Designing a minibinder against 6,7-dimethyl-8-ribityllumazine synthase

The surface this binder covers on 6,7-dimethyl-8-ribityllumazine synthase consists of two helical stretches and an adjoining loop, with hydrophobic and charged side chains lying side by side.

The target sequence is: MKTIEGGFKADKLKFAIIVSRFNDFITGRLLDGAVDSLKRHGADEKDITVVKTPGAYEIPVVCEKLASGPYDAILCLGAVIKGDTPHFDFVAQETAKGIAAVSMKHKVPVAFGVITADNLEQAIERAGVKHGNKGAEAAVSAIEMANLFKALK

The starting design, a 90-residue minibinder, is: SRQDDFRASVRIGKENFAEYARLREAGADPAVLEALRRGTADFFLILSKVSLRYSRDEESKNLVRRLVEYIKENGISARVVEEARALLRQ

Structure prediction before any mutation:
Amino acid sequence: MKTIEGGFKADKLKFAIIVSRFNDFITGRLLDGAVDSLKRHGADEKDITVVKTPGAYEIPVVCEKLASGPYDAILCLGAVIKGDTPHFDFVAQETAKGIAAVSMKHKVPVAFGVITADNLEQAIERAGVKHGNKGAEAAVSAIEMANLFKALK
Amino acid sequence: SRQDDFRASVRIGKENFAEYARLREAGADPAVLEALRRGTADFFLILSKVSLRYSRDEESKNLVRRLVEYIKENGISARVVEEARALLRQ
């Protein structure tokens, strides 16, 4: 039986981080957590590219534009909070579906770090206070998947 | 740790408030400035509430007290100072 796994060393890997500006008190913490996690795993700051979007809805199209770039993985960070938009469920679903479609189409790892929350308290908890930082978790996923894809070649 | 996560969240809030100060010096619309000040104040209050919900040890309380002093010293919101102090007394 042969088992293939991704590693957690991020040295020599290139990353793009897409982060929405909407709900920036939350997404800023997600970005901070993601960058910190990448660097703790050996990523060089010069190999990390940060791209800011207006909101979570715009993440998939930017991800599509970056998917043909030199990145070993893309991280998608955002926050969709119920009550910020009358179409909360639609934005959350379309963002998640669009991101997945880009990853499948381009065969590039795309890590999902978009918080969907009922209120600001829940979003704060998911940005590091209670349940860990979703941006940091996305970074670990991105490293593992980037290394897995290299191992599958 | 929770204390490290709280400090990091406070840092993000302070960075966002630094944007308020920059825009104020640049002569931004007073309505935009008030929205940013209010958003910062609300974030700090909710952060304090969530932090104290999960730990009320002296270290956690001291972190919130220091945040309250920052809010007061920077004139961010007198209401939030009062409300956060009330949370500390519970």

All structures and outcomes here are computed rather than measured, with each replacement judged by its predicted interface. Every candidate is built on, and compared with, the working design, meaning the best one so far.

What happens with F to L at position 43 of the binder?

Result: Computed binding goes down, and the starting design is kept. This replacement in helix 2 trades an aromatic ring for a smaller aliphatic side chain. Neither version is placed reliably on the target, so contacts cannot explain the difference.

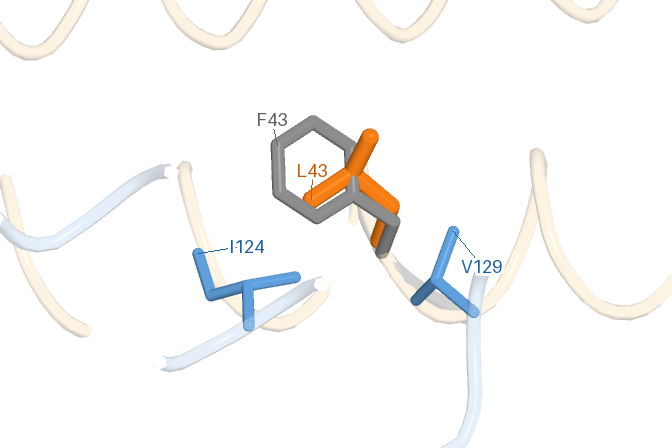
F to L at position 43 near target I124 and V129, with the old binder overlaid on the new pose, the old side chain gray, the new one orange and target residues blue. Dashes in these pictures mark polar contacts in a single prediction; the text counts only contacts that most of the models share.

What about R to I at position 2, together with D to Q at position 42?

Result: The candidate scores far above the start and becomes the working design. The binder now has a credible placement, although I2 in helix 1 only grazes target V129, and Q42 in helix 2 only grazes target L120. Removing charges beside these hydrophobic residues may be the benefit, but neither replacement can be credited alone.

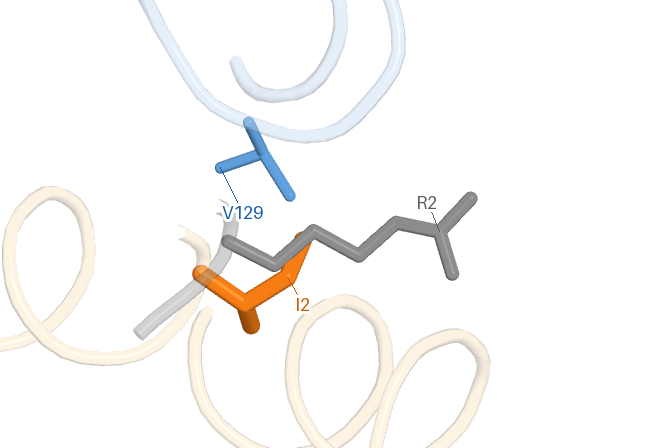
R to I at position 2, beside target V129.

How does the binder respond to N to W at position 16 and Y to N at position 54?

Result: The modelled interface deteriorates sharply. In the working design, N16 in helix 1 hydrogen-bonds to target D24 and rests against target F25, while Y54 in helix 2 hydrogen-bonds to target E125 and lies against it and K130. The candidate has no dependable placement. Added bulk at 16, lost reach at 54, or both could be responsible.

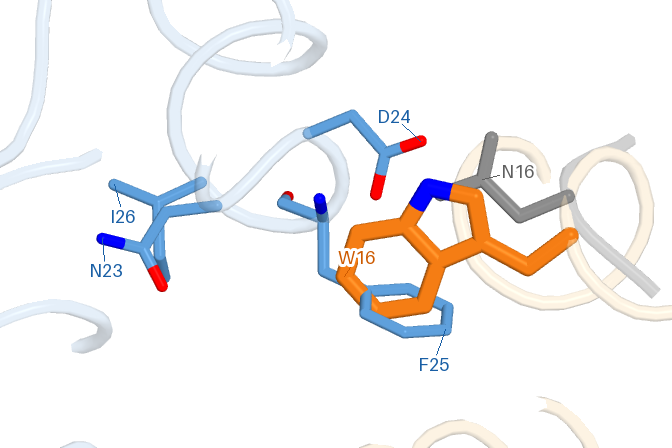
N to W at position 16, overlaid on the earlier pose near target D24 and F25.

What follows from A to G at position 8 and I to L at position 12?

Result: This pair is expected to hurt. Both sit in helix 1, where L12 keeps the contacts of I12 with target G28 and R29, but G8 lacks the methyl group that A8 rests against R29. Binder R11 also ends up near target R29, so repulsion between like charges may add to the thinner packing.

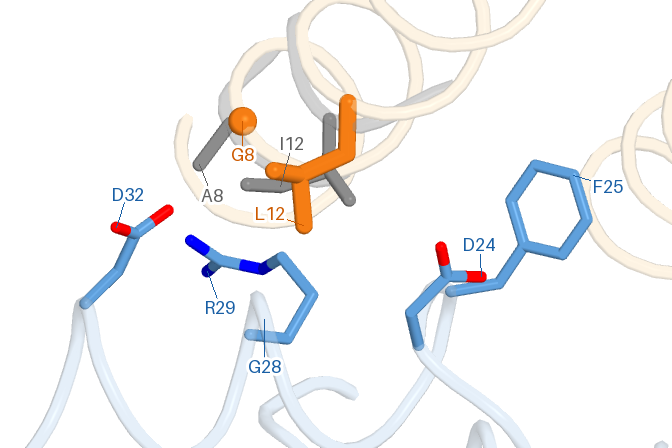
I to L at position 12 and A to G at position 8, near target F25, G28, R29 and D32.

And F to I at position 43?

Result: It scores below the working design. F43 contacts target F25 and I124, whereas I43 reaches only F25. Elsewhere, binder L47 gains contact with target F25 and binder K49 forms a salt bridge with target E121, but binder A8, N16 and V50 lose packing against target R29, F25 and I124, respectively. The ring seems better suited to spanning the target's two helical stretches.

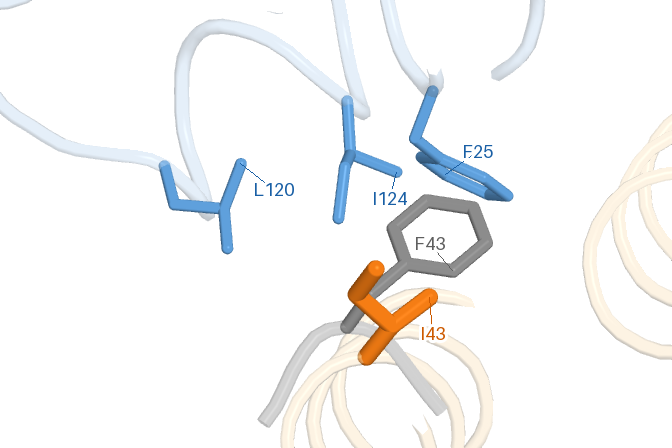
F to I at position 43, with target F25, L120 and I124.

What does R to G at position 11 do?

Result: Computed binding is essentially unchanged, and R11 stays. The arginine in helix 1 forms a salt bridge with target D32, while glycine makes no lasting contact. That bridge apparently contributes little overall.

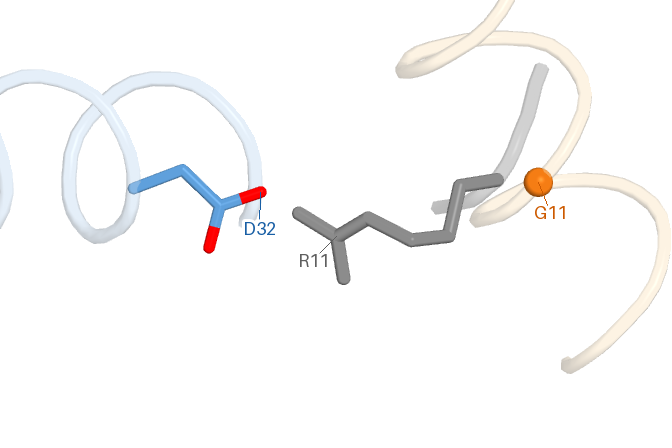
R to G at position 11, beside target D32.

How does G to A at position 39 fare?

Result: Computed binding goes up, and A39 joins the working design. Both residues only brush target F25, so the contacts do not explain the gain. Alanine favors a helical backbone more than glycine does and may steady helix 2.

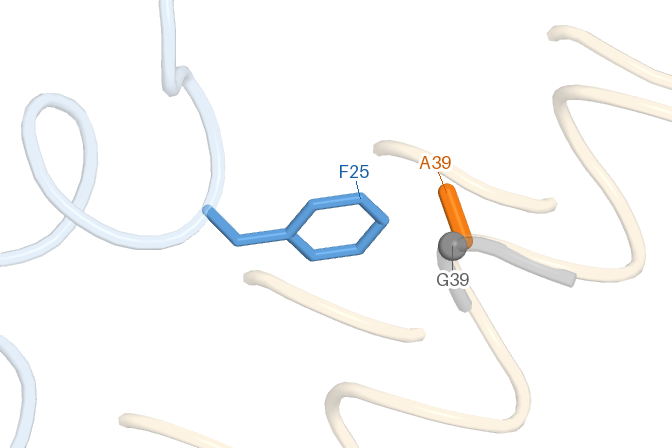
G to A at position 39, beside target F25.

What comes of D to K at position 5 with I to V at position 12?

Result: The modelled interface deteriorates. In helix 1, K5 still lies against target G128 and V129, but the salt bridge from D5 to target R29 is gone. V12 retains the contacts of I12 with target F25, G28 and R29. The charge reversal is the likelier cause, though the pair does not isolate it.

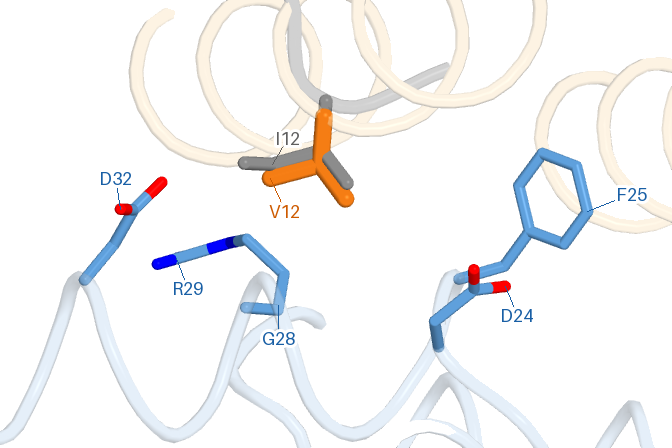
I to V at position 12, with target F25, G28 and R29.

What is the effect of N to M at position 16?

Result: Computed binding falls steeply. N16 sits against target F25, and with methionine the binder's placement becomes uncertain. The earlier tryptophan candidate behaved similarly, suggesting that this spot near target D24 suits a short polar side chain better than a large hydrophobic one.

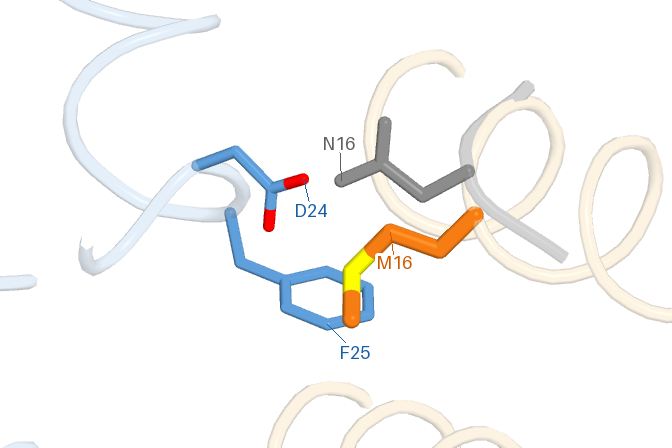
N to M at position 16, overlaid on the earlier pose near target D24 and F25.

How about Q to H at position 42 and Y to T at position 54?

Result: The candidate scores below the working design. H42 makes fuller contact with target L120 than Q42 does. However, T54 loses the tyrosine's hydrogen bond and packing with target E125 and merely skims target V129 and K130, while binder D5 loses its packing against V129. These losses plausibly outweigh any gain at position 42.

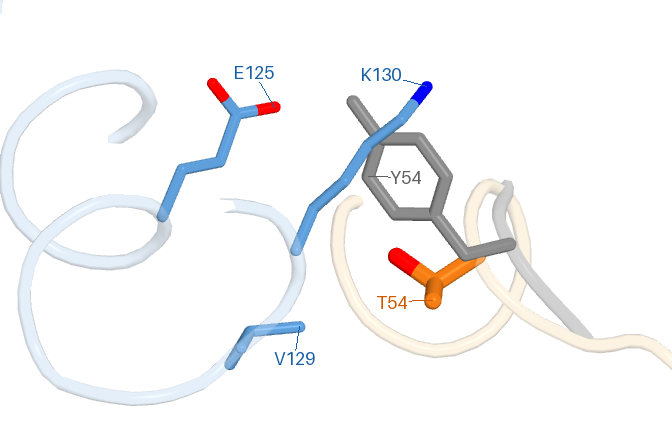
Y to T at position 54, with target E125, V129 and K130.

What happens with S to L at position 9?

Result: This replacement is expected to hurt badly. S9 in helix 1 both touches and hydrogen-bonds to target R29. Leucine keeps the touch but gives up the hydrogen bond without finding new partners, which may account for the drop.

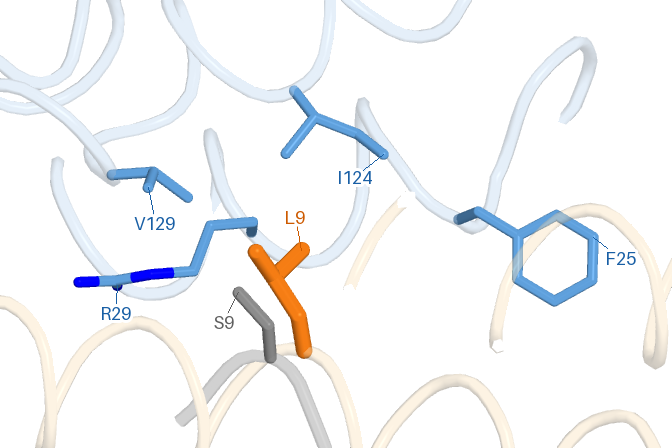
S to L at position 9, among target F25, R29, I124 and V129.

What do I to F at position 2 and Y to K at position 54 do together?

Result: Computed binding goes down. I2 lies against target V129 in the working design, but F2 hardly reaches it. K54 holds no stable target contact, even though its charge might seem to suit target E125, and binder S9 loses packing against target R29. A complementary charge appears to be no substitute for the tyrosine, although position 2 may share the blame.

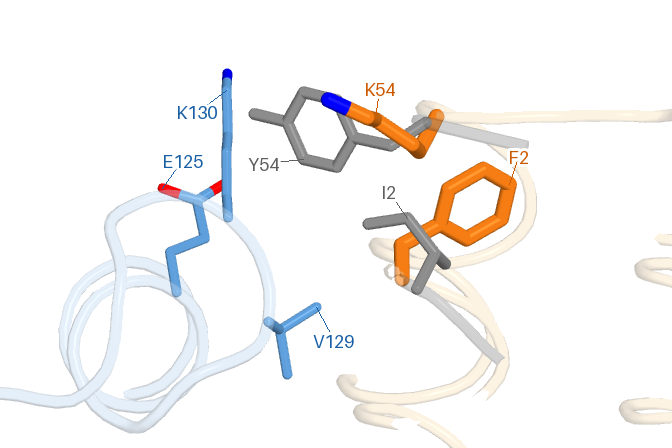
Y to K at position 54 and I to F at position 2, with target E125, V129 and K130.

And F to N at position 43 with R to K at position 53?

Result: The candidate scores far below the working design, and where it sits on the target is unclear. A small polar amide replaces the ring that contacts target F25 and I124. In the same helix, lysine keeps the charge of R53 but lacks the broad guanidinium group that bridges to target E121 and E125. Earlier results make position 43 a suspect, without clearing position 53.

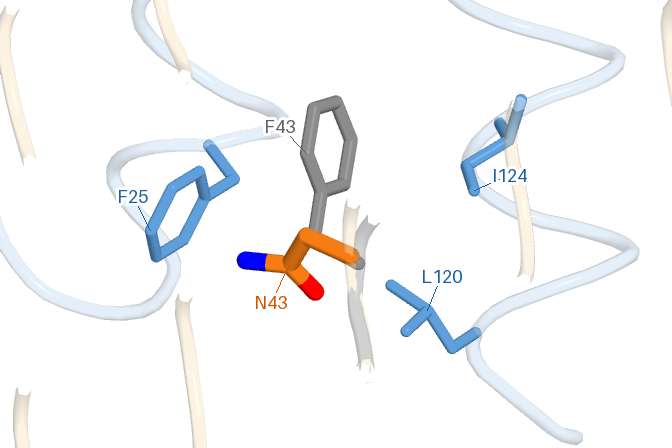
F to N at position 43, overlaid on the earlier pose near target F25, L120 and I124.

What follows from D to E at position 5 and Y to F at position 70?

Result: The modelled interface deteriorates greatly, leaving no trustworthy placement. D5 pairs with target R29 and fits against target G128 and V129, whereas Y70 in helix 3 has no persistent target contact. The longer acid may fit poorly, or the lost hydroxyl may matter to the binder's own fold.

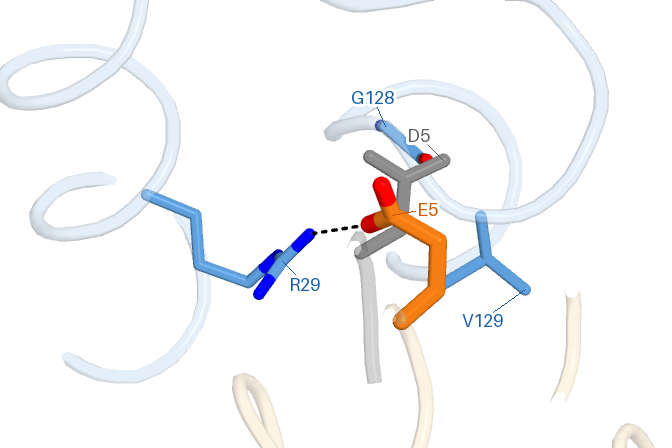
D to E at position 5, with target R29, G128 and V129.

How do I to Y at position 2 and A to T at position 8 fare?

Result: Computed binding drops a long way. Y2 still contacts target V129, but T8 leans on target D32 where A8 meets target R29, and binder D5 loses its packing against V129. Either larger side chain could be nudging helix 1 out of its fit.

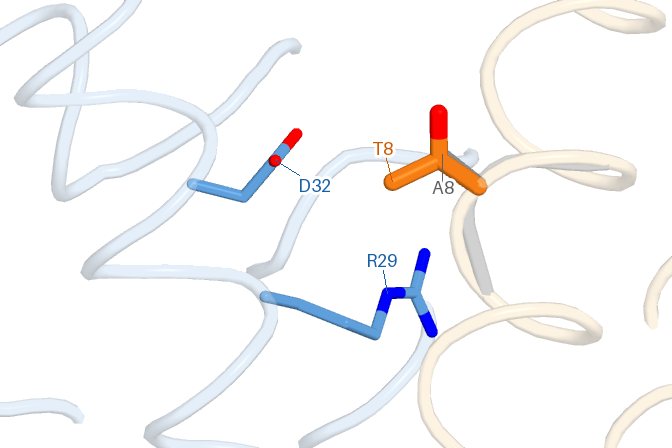
A to T at position 8, with target R29 and D32.

What does V to N at position 50 do?

Result: It is expected to hurt severely. V50 in helix 2 nestles among target E121, E125 and V129, and with asparagine the binder cannot be placed with confidence. Despite the acidic neighbors, the site probably calls for a nonpolar group against the valine and the glutamates' carbon chains.

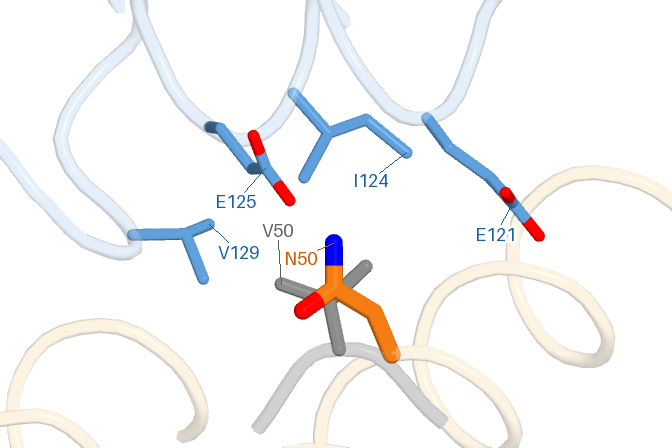
V to N at position 50, among target E121, I124, E125 and V129.

What comes of S to F at position 9 with I to A at position 46?

Result: The modelled interface improves, and both replacements enter the working design. F9 gives up the serine's hydrogen bond but still contacts target R29, and it also reaches target I124, A127 and V129, which leucine did not. In helix 2, A46 keeps only target L120 of the isoleucine's partners, losing E121 and I124, while binder K49 comes against E121. The ring's wider reach may repay the lost bond, and alanine may make room for it, but their effects are not separated.

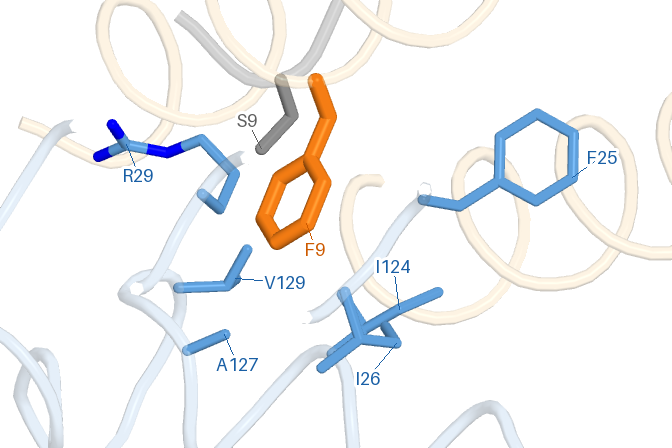
S to F at position 9, among target R29, I124, A127 and V129.

What about F to M at position 9 with V to N at position 50?

Result: The candidate scores far below the working design. M9 touches the same target residues as F9. N50 retains target I124 but loses the valine's contacts with E121, E125 and V129, and binder I12 loses its packing against target G28. Position 50 is the probable cause, since that replacement alone did so poorly before.

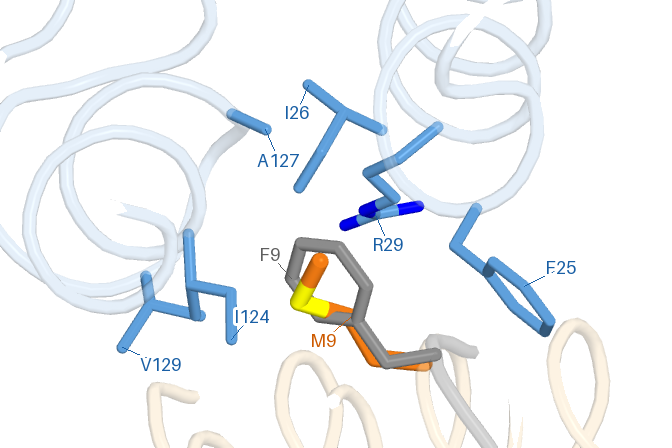
F to M at position 9, among target R29, I124, A127 and V129.

The best design overall scores far above the start and has a confidently predicted interface. It carries R to I at position 2, S to F at position 9, G to A at position 39, D to Q at position 42 and I to A at position 46.

Its sequence is: SIQDDFRAFVRIGKENFAEYARLREAGADPAVLEALRRATAQFFLALSKVSLRYSRDEESKNLVRRLVEYIKENGISARVVEEARALLRQ

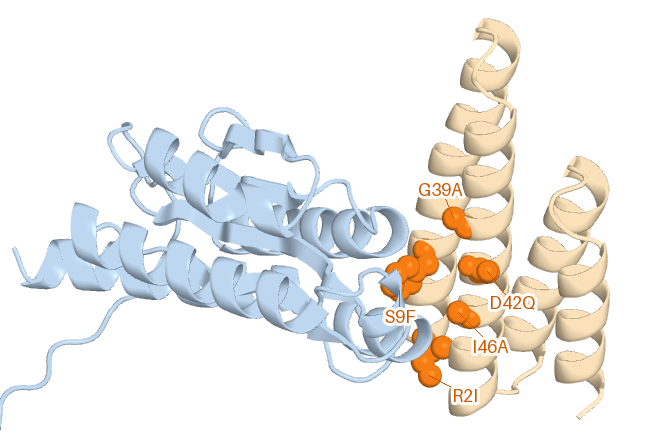
The whole final complex, with the target pale blue, the binder pale orange and side chains that differ from the start as orange spheres.

What does this target want from a binder?

The predictions favor a hydrophobic center supplied by helices 1 and 2. Aromatic F9 spans target R29, I124, A127 and V129, in company with a small A46, and aromatic F43 spans target F25 and I124. Aliphatic side chains fill in around them: I12 against target F25, G28 and R29, L47 against target I124, and V50 against target E121, I124, E125 and V129.

Around that center, they favor closely matched polar groups: D5 for target R29, N16 for target D24, R53 for target E121 and E125, and Y54 for target E125 and K130. They also favor alanine at binder positions 8 and 39 and the uncharged pair I2 and Q42, while the salt bridge from binder R11 looks dispensable.

The clearest things to avoid, by these predictions, are leucine at position 9, methionine at 16, an aliphatic residue in place of the ring at 43, and asparagine at 50. Reversing or lengthening the acid at 5 and removing the tyrosine at 54 also look unfavorable, though that evidence comes only from paired replacements.